# Minibinder variants against the flagellar secretion chaperone FliS

The binding site on FliS poses a problem of mixed chemistry. Its helices present leucine, isoleucine and aromatic side chains among charged and polar ones, so a binder must cover nonpolar surface without stranding polar groups away from water.

Target sequence: MNAMRALSQYQKVDSHAQTSEATPHRLVQMLMQGSLDRMAQAKGALSRGQVAQKGEMLGKAVAIIGGLRQGLDPSKTANEKSVKDLDDLYAYMSGRLTEANIKNDPQLIDEVARLMITVKSGWDAIANHDSALPA

Starting binder, 66 residues: DPDEKPEDAGQPLAVRMALILVRNPKNEEARRFLLPILRAGMESIMDDSEDTLRKMVLRDVYGDPV

Backbone model:
Amino acid sequence: MNAMRALSQYQKVDSHAQTSEATPHRLVQMLMQGSLDRMAQAKGALSRGQVAQKGEMLGKAVAIIGGLRQGLDPSKTANEKSVKDLDDLYAYMSGRLTEANIKNDPQLIDEVARLMITVKSGWDAIANHDSALPA
Amino acid sequence: DPDEKPEDAGQPLAVRMALILVRNPKNEEARRFLLPILRAGMESIMDDSEDTLRKMVLRDVYGDPV
């Protein structure tokens, strides 16, 4: 097999294999991290005066959060109130990022980033079977 | 609550508790409130949304055009 062809095929298969093997929990982890990466890129772009790039990055972060909201079905759990509470958290984050985008406010980006870090930390704890909270 | 700012008072309870936890990660009330919310979120992931989530990761995280 030609080494260049094998590397190209392997890289494409590896990317899809990582995603196709991911559980729903892992997919949400990857999306939460992706939104954090977009927020960091937006803040960096803003500090360099790159307002168009900042808007593109914040738009991507908001889109990721929107996708997380669309994936929720309250009828799938006995805890429908708690699913609404999670949706409220997502809605707050996307609204504050939209406000940060309008105002070019890097501290508001930081607020949402810290909030997403906090939410993701709790989400990661679910993957470790027994959560960090008393169960 | 000393970890809550006045501007948060109009927000849903979940938002207020999460913001409290941002400011003080050791706040046990806020931690106990948040974890069941996230567990319910995990249980509520739509069966057919798994493929949608996967496509979002490929597109928005990895930059895959497909």

Every structure and outcome here is computed, with no laboratory measurement. Each design is compared with the parent, the best variant so far. Edited residues belong to the binder, and the partners they contact belong to FliS.

1. Arg39His replaces an arginine that rests on Ile126 and hydrogen-bonds to Ser131. Its predicted effect on binding is a probable wash. Histidine keeps Ile126 and loses the hydrogen bond, which therefore seems to contribute little. The start remains the parent.

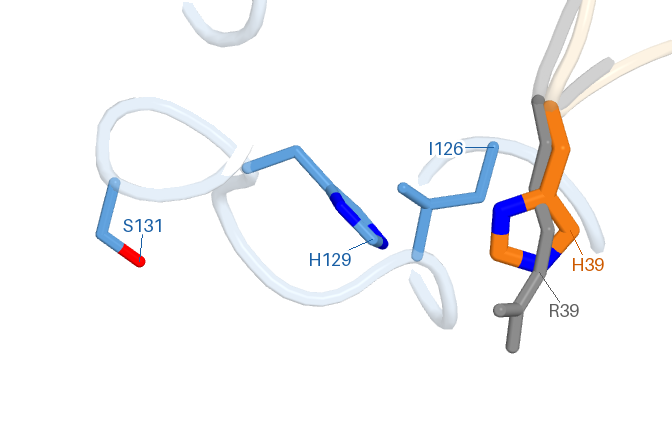
Arg39His with target Ile126, His129 and Ser131, showing the old side chain in gray, the new in orange and target residues in blue. These views use one predicted model apiece and draw its polar contacts as dashes; the text goes by what most predictions agree on, which may be fewer bonds.

2. Ala14Arg, Val22Gly and Arg31Tyr change residues touching, respectively, Asp85 and Leu89, Arg114 and Leu115, and Leu133. Predicted outcome: loss of affinity. Arg14 meets Tyr92 and Tyr31 lies along the helix from Thr118 to Ala125, but Gly22 has no stable partner and binder Val15 leaves Leu89. Uncovering the target's leucines may be the cost, though no edit is isolated. The parent stays.

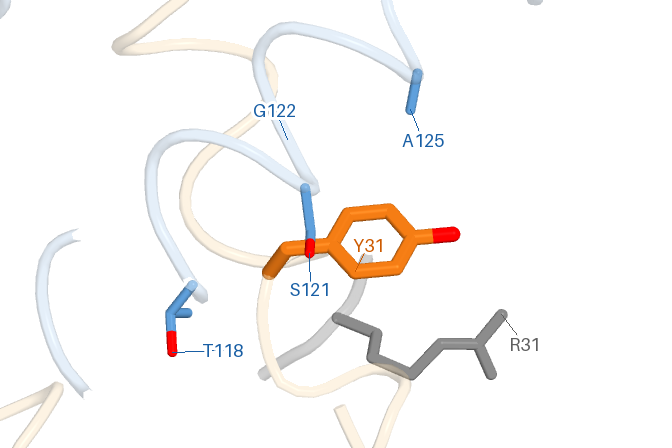
Arg31Tyr with target Thr118, Ser121, Gly122 and Ala125, the old binder overlaid on the new pose.

3. Pro12Lys, Leu38Gln and Ile45Trp alter a proline on Asp88, a leucine on Gly122, Trp123 and Ile126, and an isoleucine on Pro24 and Trp123. If they are introduced, the computed verdict is severe impairment. Lys12 disengages, Gln38 hydrogen-bonds to the Val119 backbone, and Trp45 shifts to Val28, Leu68 and Gly71. Neither 38 nor 45 now touches Trp123, suggesting that added polarity and bulk disrupt a fitted nonpolar patch. All three are dropped.

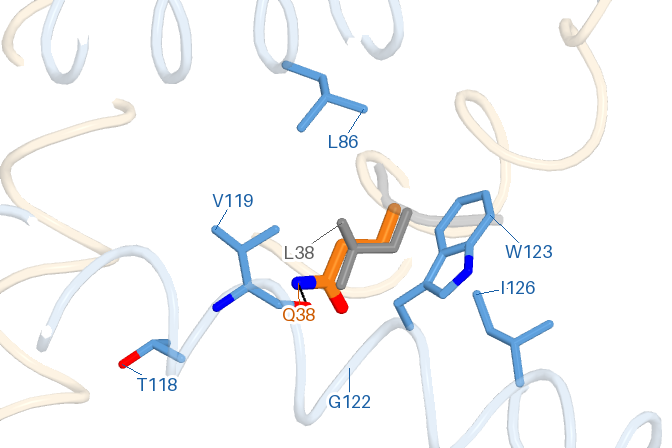
Leu38Gln with target Val119, Gly122, Trp123 and Ile126.

4. Leu35Val, Ser44Ala and Asp47Glu come together. Leu35 touches Ile126, Ser131 and Leu133, Ser44 meets Val83 and bonds backbone to backbone with Asp73, and Asp47 forms a salt bridge with Lys76. Binding is expected to be comparable. Ala44 keeps both contacts, neither needing a hydroxyl, while Val35 and Glu47 lose theirs, which appear dispensable. The parent is unchanged.

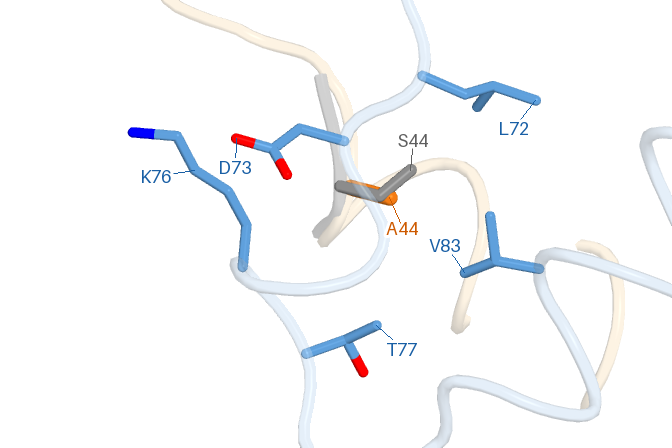
Ser44Ala with target Asp73 and Val83.

5. Arg39Leu again removes the arginine contacting Ile126 and Ser131. The prediction is a probable wash, and the parent stands. Leucine retains Ile126, as histidine does, so this position apparently needs no charge.

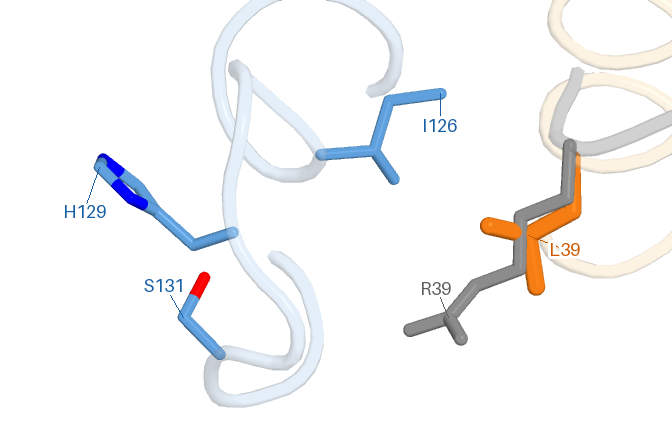
Arg39Leu with target Ile126, His129 and Ser131.

6. Pro36Arg replaces a proline in the binder's second helix that only grazes Ser82. Predicted outcome: gain of affinity. Arginine makes no closer contact, but binder Ala18, Phe33 and Leu34 now reach Leu89, Asp85 and Thr118, respectively. Proline cannot donate a helical hydrogen bond, so removing it may let the helices seat better. This design becomes the parent.

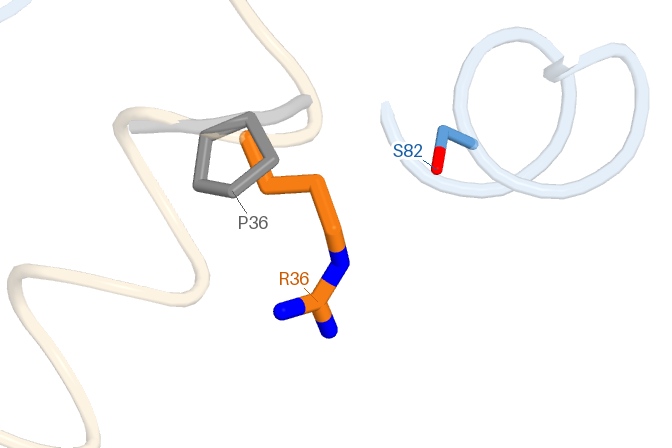
Pro36Arg with target Ser82.

7. Leu35Tyr enlarges a second-helix residue now resting on Gly122. If it is introduced, the modelled verdict is no change. Tyrosine adds Ala125 and Leu133, perhaps too peripheral to matter, and is not kept.

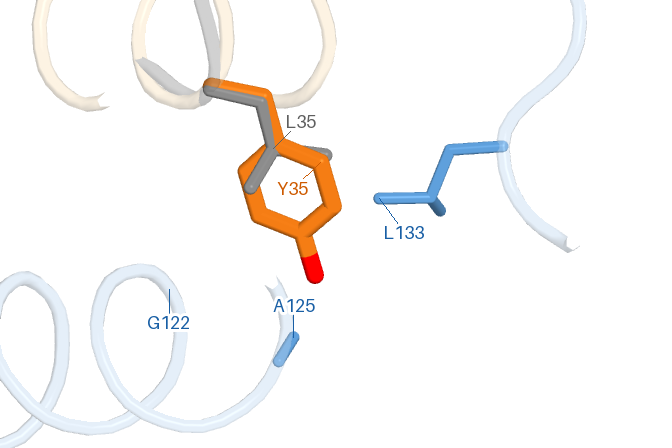
Leu35Tyr with target Gly122, Ala125 and Leu133.

8. Val15Met, Ala40Ser and Met46Asn change a valine on Leu89 and Tyr92, an alanine on Ser82 and a loop methionine on Asp73. Binding is expected to be poorer. Met15 loses Leu89, Ser40 keeps Ser82, and Asn46 hydrogen-bonds to Asp73, while binder Ile45 leaves Trp123. New polar contacts may not repay the lost nonpolar packing, but the blame cannot be divided. The parent stays.

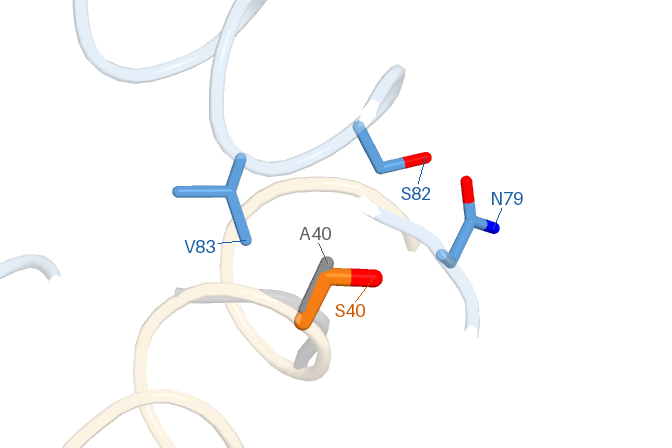
Ala40Ser with target Asn79, Ser82 and Val83.

9. Gln11Lys, Asp60Leu and Asp64Ile edit both ends of the binder. Gln11 lies on Tyr92, Asp60 touches target Ile64 and bonds through its backbone to Arg38, and Asp64 brushes Lys12. The predicted effect is a probable improvement. Lys11 adds a hydrogen bond to Tyr92, Leu60 adds Ala63, and binder Ile64 only skims Lys12 and His16. Leucine plausibly suits its nonpolar neighbors better than a carboxylate does, although the credit belongs to the set. All three enter the parent.

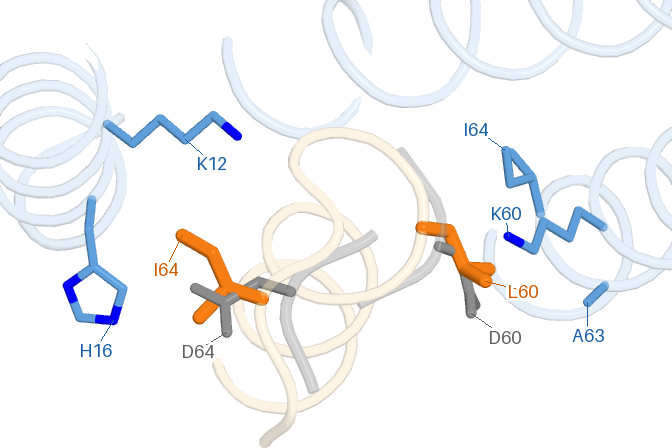
Asp60Leu and Asp64Ile with target Lys12, His16, Lys60, Ala63 and Ile64.

10. Asp48Met changes a third-helix residue with no stable partner. Predicted outcome: no change in affinity. Methionine reaches Gly71, but neighboring contacts rearrange and binder Ser44 loses its backbone bond to Asp73. Gains and losses may cancel, and the parent stands.

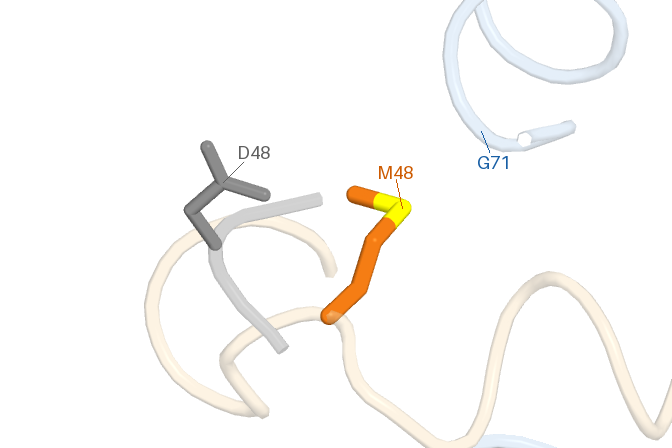
Asp48Met with target Gly71, the old binder overlaid on the new pose.

11. Arg36Met, Leu53Glu and Leu60Asp replace an arginine grazing Asn79 and Ser82, a leucine on Leu27, and a leucine contacting target Arg38, Ala63 and Ile64. With these introduced, the computed verdict is impairment. Met36 brushes Ser82, Glu53 merely skims Gly67, and Asp60 disengages. Carboxylates are costly to remove from water and probably suit this nonpolar surface poorly, though Met36 may also contribute. None is kept.

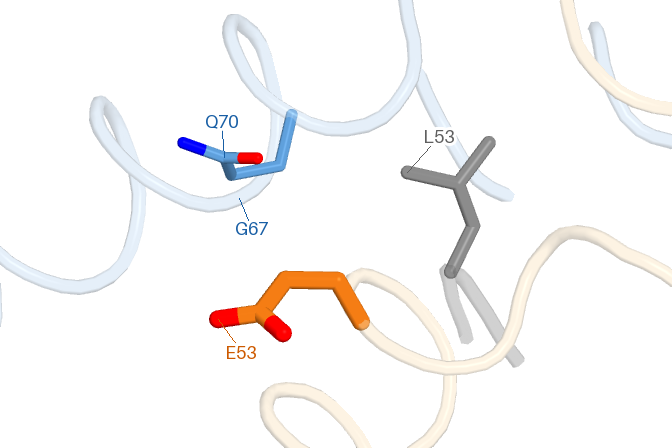
Leu53Glu with target Gly67 and Gln70, the old binder overlaid on the new pose.

12. Arg39Met, Ala40Glu and Glu50Ile alter residues on Ile126, Ser82 and Pro24, respectively. Binding is expected to be comparable. Each keeps its partner and Glu40 adds Asn79. Binder Arg36 gains a hydrogen bond to Ser82 as binder Glu43 loses one to Thr77. The edited positions seem tolerant of charge changes, and the parent stays.

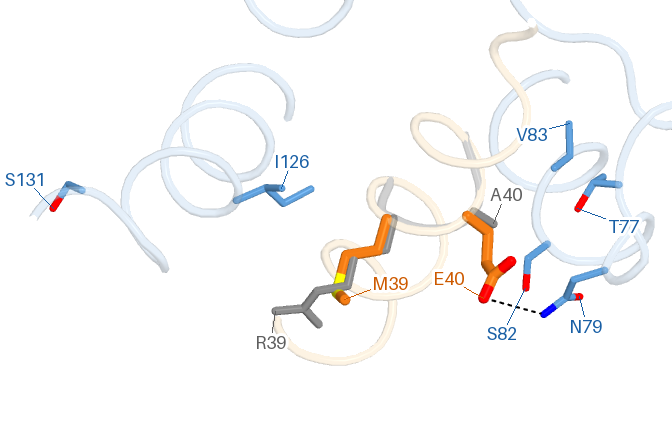
Ala40Glu and Arg39Met with target Asn79, Ser82 and Ile126.

13. Ala14Val, Leu21Thr and Met46His change an alanine on Asp85, a leucine on Thr118 and a methionine on Asp73 and Lys76. The prediction is a probable wash. Val14 adds Leu89, Thr21 keeps Thr118, and His46 bonds to the Lys76 backbone. Contacts lost by binder Pro12, Phe33 and Leu34 may offset the gains. The parent is unchanged.

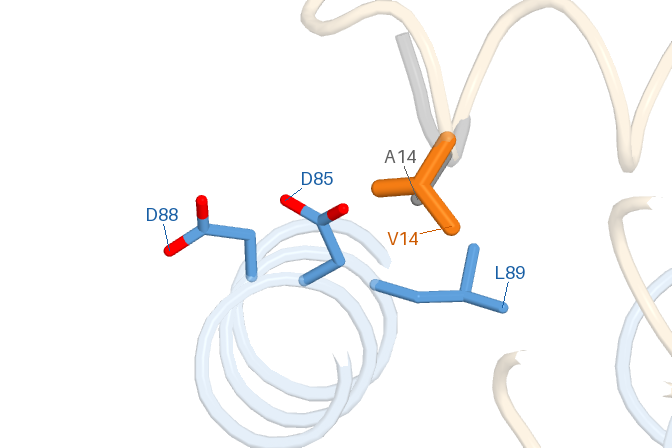
Ala14Val with target Asp85, Asp88 and Leu89.

14. Val15Trp enlarges the first-helix valine lying against Leu89 and Tyr92. Predicted outcome: loss of affinity. Tryptophan keeps Tyr92 and bonds to the Asp88 backbone but leaves Leu89, while binder Lys11 and Pro12 lose their partners. Methionine also gives up Leu89 in design 8, so a compact side chain probably fits best. The edit is dropped.

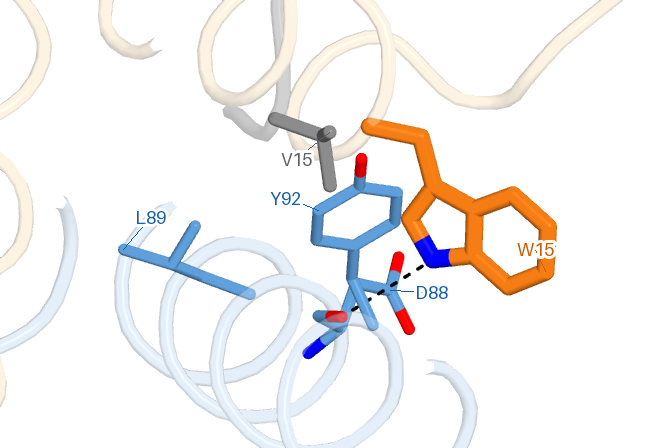
Val15Trp with target Asp88, Leu89 and Tyr92.

15. Leu19Arg, Asp47Ser and Tyr62Phe replace a leucine on Leu115, an aspartate now without a partner, and a tyrosine on Ser15 and Met30. If they are introduced, the modelled verdict is no change. Arg19 pairs with Glu111 and hydrogen-bonds to Tyr92, which loses its bond to binder Lys11. Ser47 stays free and Phe62 adds Thr19. The new contacts may compensate for leaving Leu115, and the parent stands.

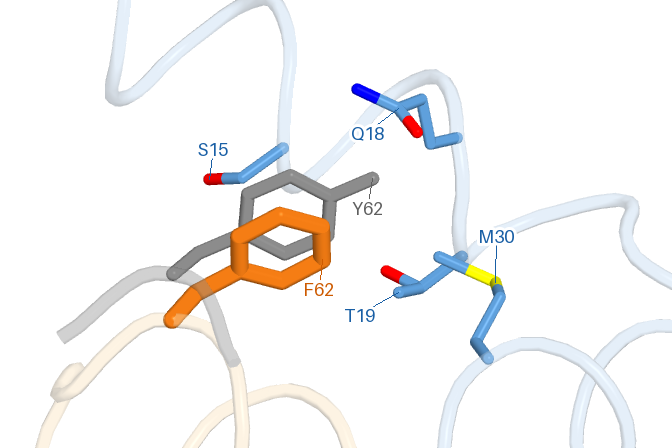
Tyr62Phe with target Ser15, Gln18, Thr19 and Met30.

16. Phe33Val shrinks a second-helix residue lying on Asp85. Binding is expected to be comparable. Valine makes no lasting contact, suggesting that a ring against this acidic residue adds little. The edit is not carried forward.

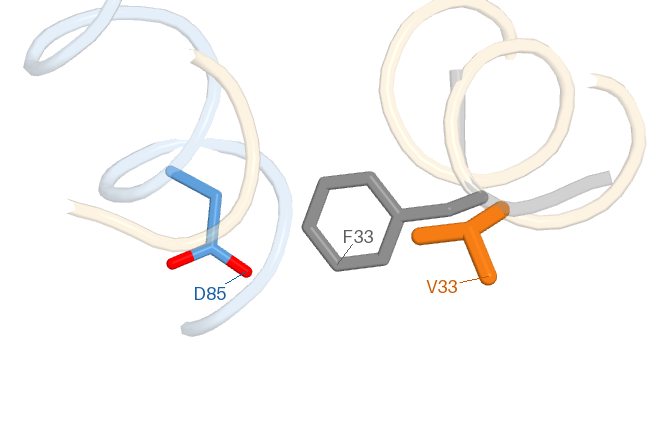
Phe33Val with target Asp85.

Design 9 is the best of the series, carrying Gln11Lys, Pro36Arg, Asp60Leu and Asp64Ile. Its interface is modelled with confidence, and it is predicted to bind far better than the start.

Final sequence: DPDEKPEDAGKPLAVRMALILVRNPKNEEARRFLLRILRAGMESIMDDSEDTLRKMVLRLVYGIPV

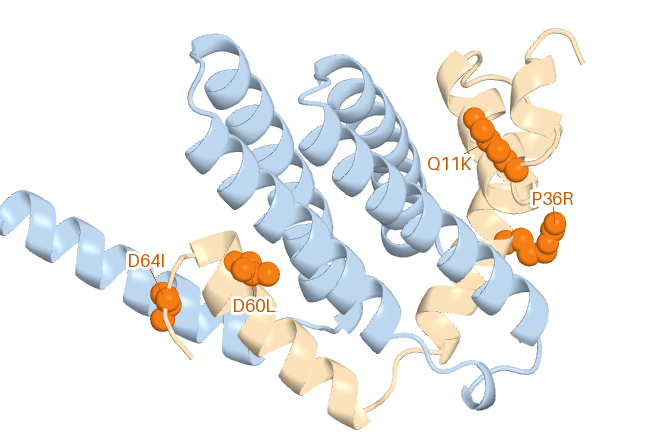
The final complex, with FliS pale blue, the binder pale orange and side chains that differ from the start as orange spheres.

The predictions favor fitted nonpolar side chains across the binder: compact Val15 against Leu89 and Tyr92, Val22 against Leu115, Leu38 and Ile45 around Trp123, Leu53 on Leu27, and Leu60 against target Ala63 and Ile64. Of these, only position 15 is tested alone, so the rest are inferences from grouped edits. Arginine is favored over proline at binder position 36, apparently for helix shape, while the separate value of binder Lys11 and Ile64 is unresolved.

Binder positions 33, 35, 39, 47 and 48 accept the substitutions tried, and extra contacts there bring no predicted gain. The predictions argue against bulk at 15 or 45, glycine at 22, a polar residue at 38 and acids at 53 or 60, and they suggest that a new hydrogen bond seldom repays lost nonpolar packing.